User: How can a nanobody grip a helical surface where greasy side chains lie among charged and polar ones? The target is a cyclin-like domain-containing protein from the flowering plants (Mesangiospermae).

Target: MKILGEALKLCQPINSNSISVHRPRFCTLLQLNKSAQELAAHIGEVVINKCFCTRRNPISISAADIYLACQLEDKRKTQAEICKVTGLTEVTLCKVYKELQQCPP

Starting nanobody: QVQLVESGGGLVQPGGSLRLSCAASGSISNMATVGWYRQAPGEQRESVASMIGNYLARYADSVKGRFTISRDNAKNTVALQMNSLKPEDTAVYYCHAREIEYDDRYHYWGQGTQVTVSS

Here is the predicted structure of the unmutated complex.
């Protein structure tokens, strides 16, 4: 009997190093200032530590924390611009972003 | 769509404590941030504390270690515990929430509650 590996992996914590590998490249391509980059990194680190059971890959998490940081720093990056850089669909980015907003304390 | 109403302000002696509360007329669970700003006479309104999502609290340097922000999504309230109060904390305190819907950003403000720290 095979256990669905994807289902079991949905509850494993995501390593913060895998998220931090993608964020600098995306920030450079989006031409973000240091304040926005630092906020995005901080959001990502806290989310990993608090959202034990996220099922999203590191690229999706990185894109969503960048989007949230941009909106909070009044840098107007649209979901389309972030998707162009990260390769996500807008539907996926929206779902991951909403999941980060609902992450429990 | 969301109305914010602050309470808990008042007069307190230096070194004292106050707890501000902010009641929301609707759900705050979807707010990108909730927080507190303050404005002293003749000064610009400044951020005091904010909470990103349900998990990341940020504070102005002048209040770190003395103030604590919290939220209760079930009761739709945001609180600010203010300890070790100083005269320079005297201000009108405003509850604030920011909603991000797709690429649009919305801000909600309360009407403010006065905090006075004085002998």

Advisor: It has to cover the nonpolar patches while finding partners for the polar groups it buries. All structures and binding outcomes here are computer predictions, not measurements. Numbering runs sequentially along each chain, without an antibody scheme.

User: What does I52A do in CDR2?

Advisor: The predicted effect is negative. The binder's I52 rests against target L72, and alanine probably falls short of that leucine. The mutant has no reliable pose to confirm this.

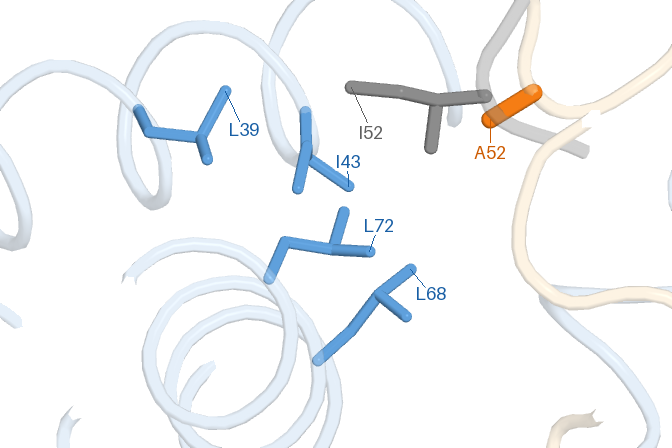
I52A overlaid on the earlier pose near target L68 and L72, with the old side chain gray, the new one orange and target residues blue. The close-ups each come from a single predicted structure, whose polar contacts are dashed; only those that persist from model to model count as bonds in the text.

User: And S29G/L56P/I100V?

Advisor: This mutant comes out behind in the prediction. Originally, the binder's S29 backbone hydrogen-bonds to target Q102, L56 lies against target H42 and I43, and I100 against target Q71 and Y97. The new contacts are uncertain, and no mutation can be singled out.

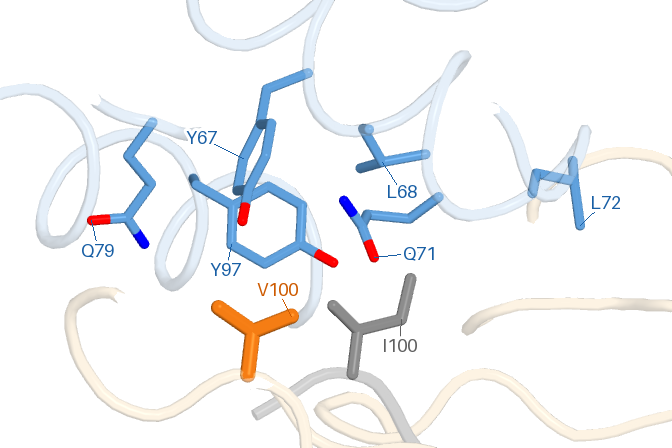
I100V near target Q71 and Y97.

User: What about Y55I?

Advisor: It is expected to be a much weaker binder. This CDR2 tyrosine touches target V46, V47, K50 and C103 and hydrogen-bonds to the target's L100 backbone. The mutant's placement is unresolved, but isoleucine lacks both the broad ring and the hydroxyl, which may explain the drop.

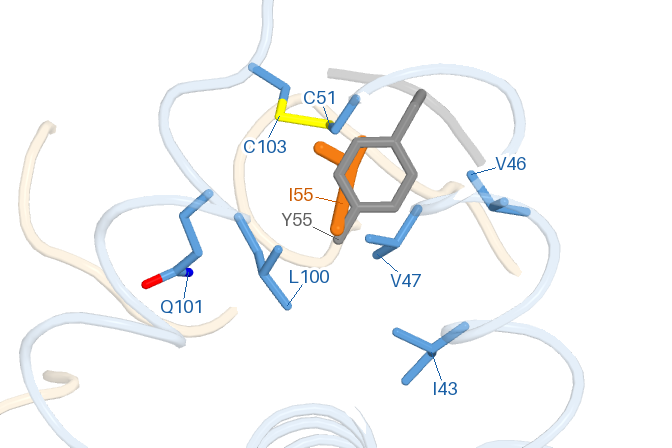
Y55I near target V46, V47, L100 and C103.

User: How does G53D/Y102R/D103Y fare?

Advisor: It falls far behind in the prediction. The binder's G53 only grazes target Q101, while Y102 and D103 in CDR3 hydrogen-bond to target Y67, E90 and the Q79 backbone. Disturbing that network could be costly, but without a dependable pose the cause stays open.

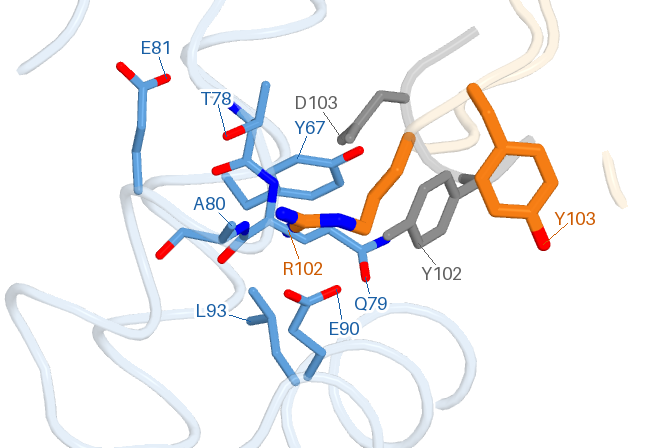
D103Y and Y102R overlaid on the earlier pose near target Y67, Q79 and E90.

User: And L56H/I100Q/R105H?

Advisor: These are predicted to destabilize the complex greatly. Two nonpolar binder side chains turn polar, and the binder loses R105, which pairs with target D74 and hydrogen-bonds to the target's Q71 backbone. Any of these might matter, and the new contacts cannot be read with confidence.

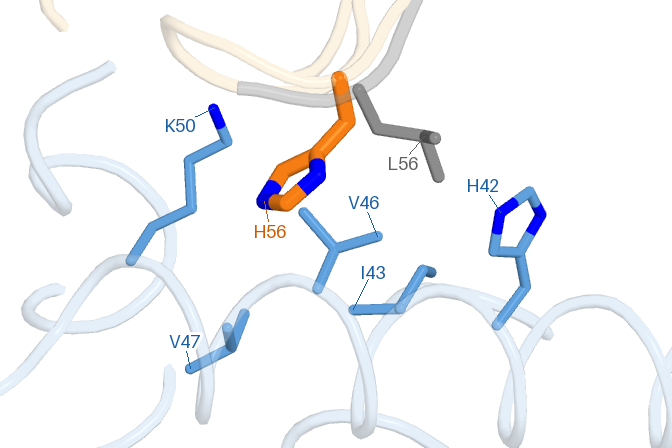
L56H overlaid on the earlier pose near target H42, I43 and V46.

User: What does I52Y do?

Advisor: It is expected to be a weaker binder. The tyrosine keeps target L72 and adds L68, but the binder's Y55 loses target K50 and its L56 loses target I43. The ring may be nudging its CDR2 neighbors out of place.

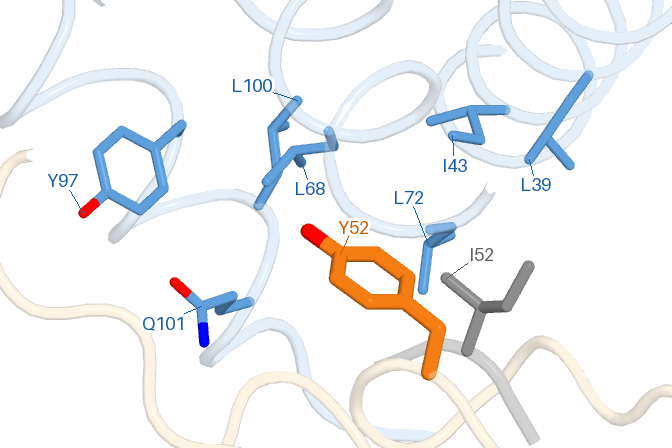
I52Y near target L68 and L72.

User: And I52L?

Advisor: The predicted effect is negative, and the pose is uncertain. Leucine matches isoleucine in size, so the losses with smaller, larger and equally sized replacements suggest that isoleucine's branched shape matters beside target L72.

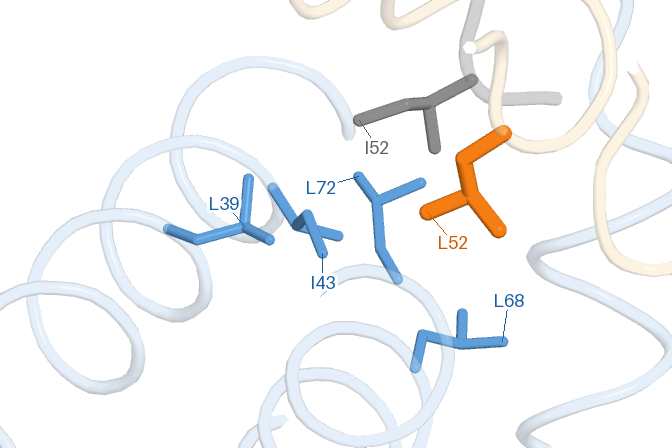
I52L near target I43, L68 and L72.

User: What about I52F/R98N/I100V?

Advisor: The mutant comes out behind in the prediction. The binder's F52 trades target L72 for L68, Y97, L100 and Q101. Its N98 drops arginine's hydrogen bonds to the target's Q71 and L72 backbone, and its V100 swaps side-chain packing for a backbone bond to target K98. Binder N30, T33 and N54 also lose contacts, so the blame cannot be assigned.

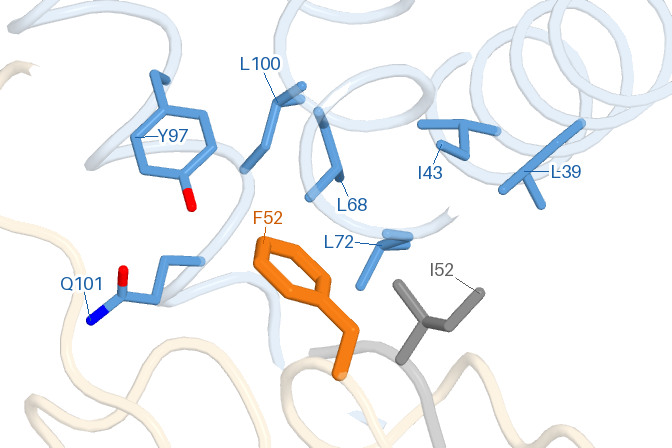
I52F near target L68, Y97, L100 and Q101.

User: What does R98L do in CDR3?

Advisor: It is predicted to stabilize the complex, and it becomes the running best. The contacts do not explain why: leucine gives up both backbone hydrogen bonds and only brushes target L72. Perhaps burying a charge there costs more than those bonds repay, though the earlier asparagine mutant gives no sign that removing the charge is enough.

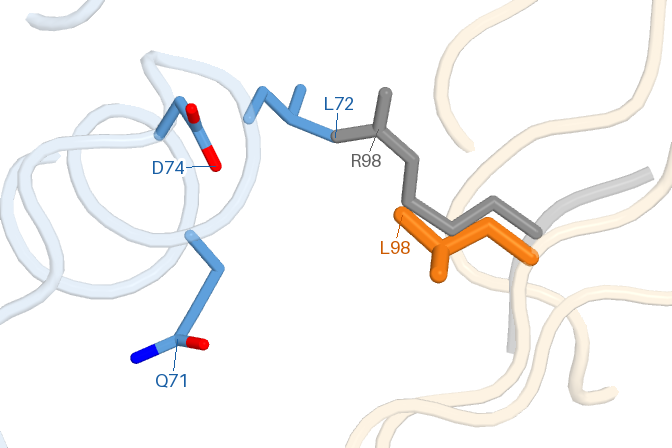
R98L near target Q71, L72 and D74.

User: And G53R on top of that?

Advisor: The predicted effect is positive, so the running best now carries G53R/R98L. Where glycine offers almost nothing, arginine forms a salt bridge with target D65, hydrogen-bonds to target Q101 and lies along target L68, L100 and Q101. Its long stem and charged tip seem to suit a greasy groove with an acid in reach. Nearby contacts shift too, with binder M31 gaining a backbone bond to target Q101 and binder Y55 losing target V47 and C103.

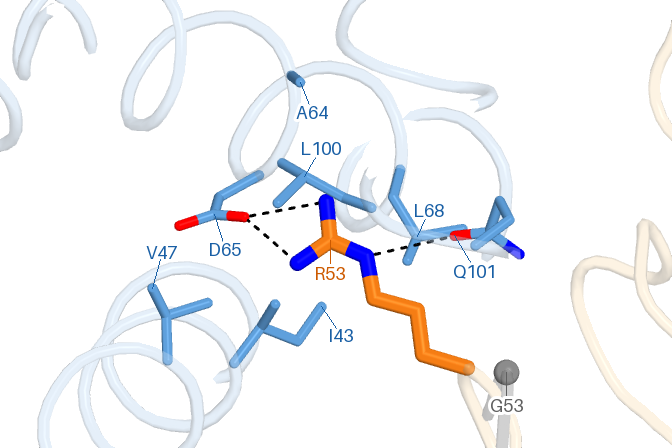
G53R near target D65, L68, L100 and Q101.

User: What about E101D?

Advisor: The prediction is essentially unchanged, and the running best stays. The binder's E101 forms a salt bridge with target K98 that the shorter aspartate does not keep, so that pair appears to contribute little.

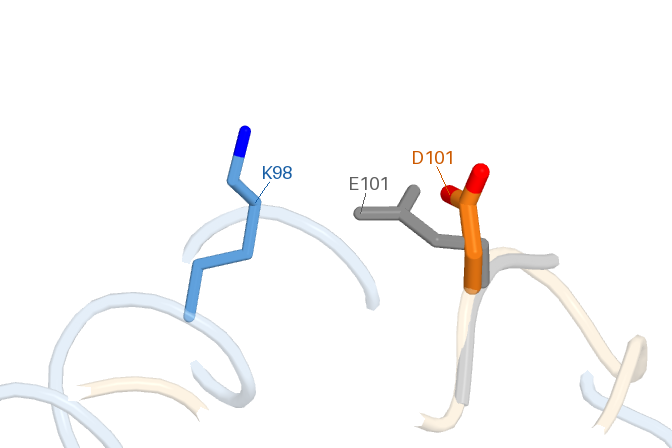
E101D near target K98.

User: How does N30D/A32V/T33S fare in CDR1?

Advisor: It is expected to be a weaker binder. The binder's V32 gains contact with target L68, but D30 loses the hydrogen bond to target Q102, and S33 hardly reaches target L72. Binder I52 also loses target L68, so valine may be displacing it, though the three effects cannot be separated.

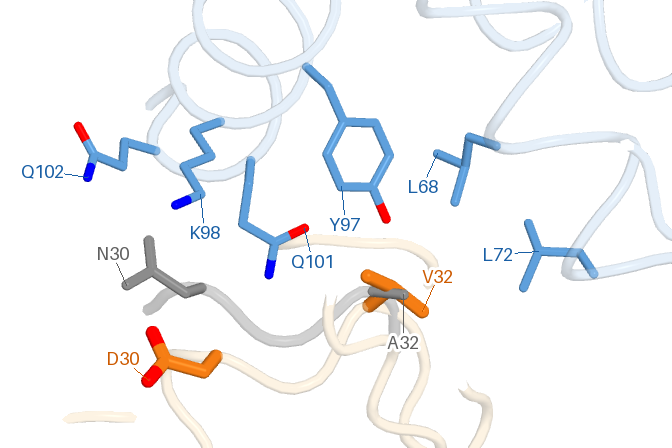
A32V and N30D near target L68, Q101 and Q102.

User: And S29K/R53S/Y55W?

Advisor: This one comes out behind in the prediction. The binder's K29 is as marginal as the serine, and W55 keeps target V46 and K50 while adding I43, C103 and a bond to the L100 backbone. Binder S53 retains only target Q101. Losing the salt bridge to target D65 and the packing around it is a plausible cause, but is not isolated.

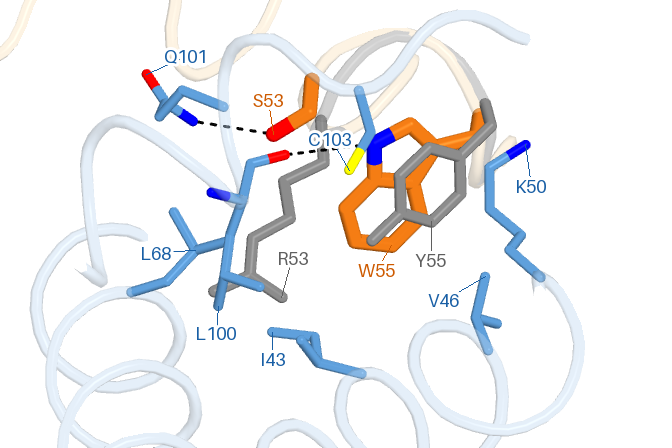
Y55W and R53S near target V46, K50, L68 and Q101.

User: What does A57P do?

Advisor: The predicted effect is neutral, and it is not kept. Neither residue makes lasting contact with the target, and CDR2 seems to tolerate the stiffer backbone here.

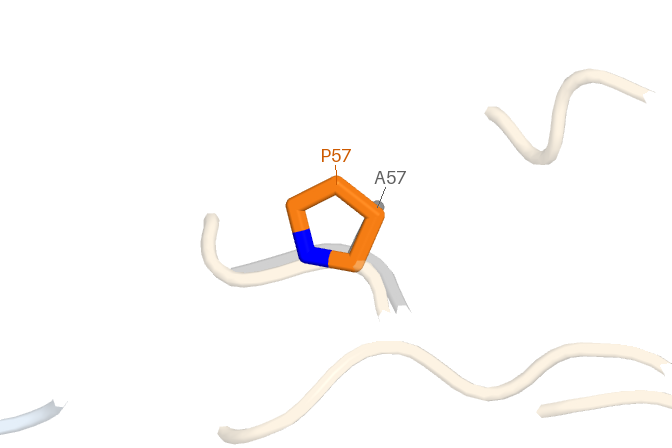
A57P, with no target residue close enough to draw.

User: And T33N?

Advisor: It comes out level in the prediction, leaving the running best as it is. Asparagine sits against target L72 as threonine does, and a few polar contacts change elsewhere to no evident benefit.

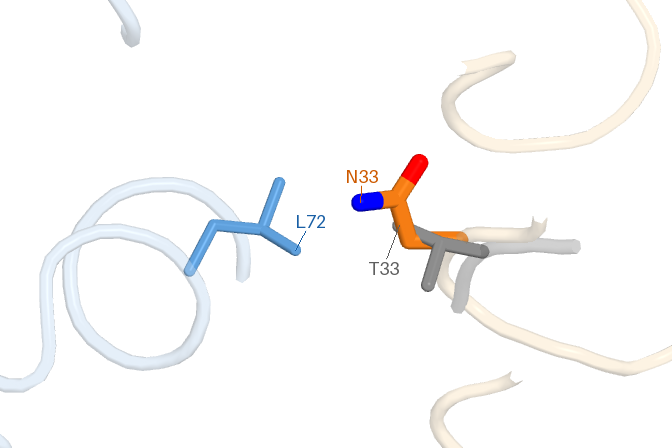
T33N near target L72.

User: What about N54Q/Y102L/R105M?

Advisor: The predicted effect is strongly negative. In the running best, binder N54 and R105 hydrogen-bond to the target backbone at Q101 and Q71, and binder Y102 touches target C94. Glutamine changes the reach and methionine cannot donate such a bond, but the mutant's pose is too uncertain to say what matters most.

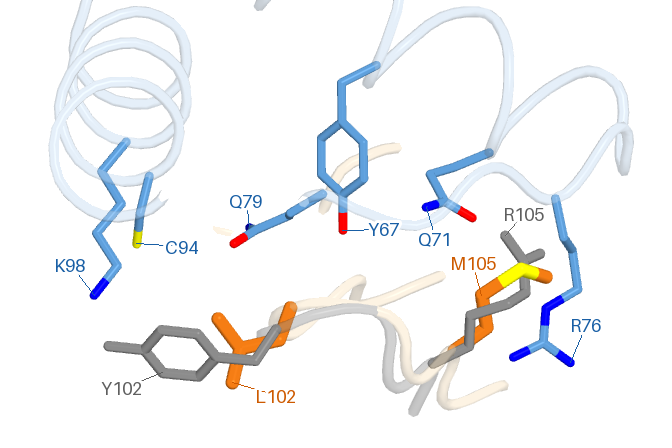
Y102L and R105M near target Y67, Q71, R76 and C94.

User: And N30S/T33N/L98I?

Advisor: This mutant comes out ahead in the prediction and becomes the running best. The binder's I98 settles against target L72, which leucine only brushes, while N33 eases away from it and S30 gives up the bond to target Q102. Binder R105 gains a bond to the target's E73 backbone, and R53 loses its bond to target Q101. Closer packing by isoleucine may help, but only T33N appears alone, with a neutral prediction, so no mutation earns the credit.

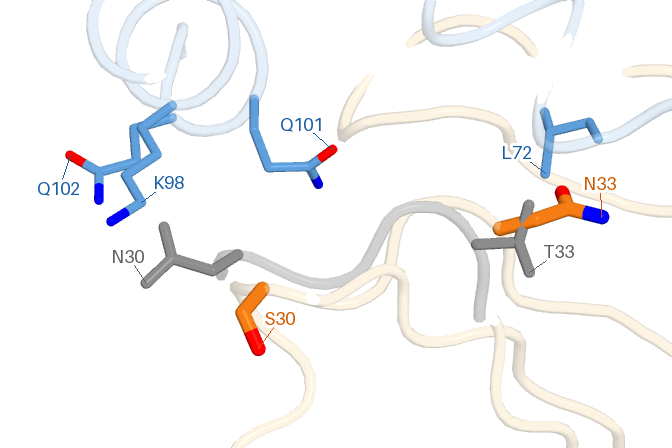
N30S and T33N near target L72, Q101 and Q102.

User: Which design is best overall?

Advisor: That one, which carries N30S/T33N/G53R/R98I relative to the start. It is expected to be a much stronger binder, with a confidently modelled interface.

Final nanobody: QVQLVESGGGLVQPGGSLRLSCAASGSISSMANVGWYRQAPGEQRESVASMIRNYLARYADSVKGRFTISRDNAKNTVALQMNSLKPEDTAVYYCHAIEIEYDDRYHYWGQGTQVTVSS

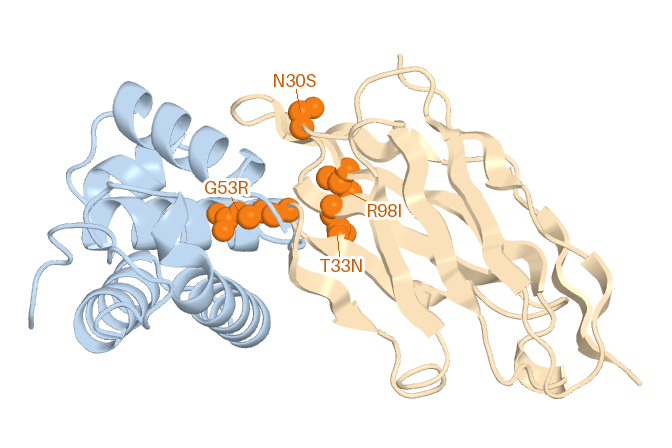
The final complex, with the target pale blue, the binder pale orange and the side chains that differ from the start as orange spheres.

User: What does this target want from a binder?

Advisor: The predictions favor a shape-matched CDR2: isoleucine at 52 against target L68 and L72, arginine at 53 reaching target D65, and tyrosine at 55 over target V46 and K50. In CDR3, they favor isoleucine or leucine at 98, beside target L72.

The binder's N54, L56, I100, Y102, D103 and R105 look worth keeping, though they change only in combinations. L56 and I100 supply nonpolar packing, and the others hydrogen-bond to target Y67 or the target backbone. Binder positions 33, 57 and 101 tolerate some change.

The predictions argue against alanine, leucine or tyrosine at binder position 52, isoleucine at 55, and replacing several polar contacts at once.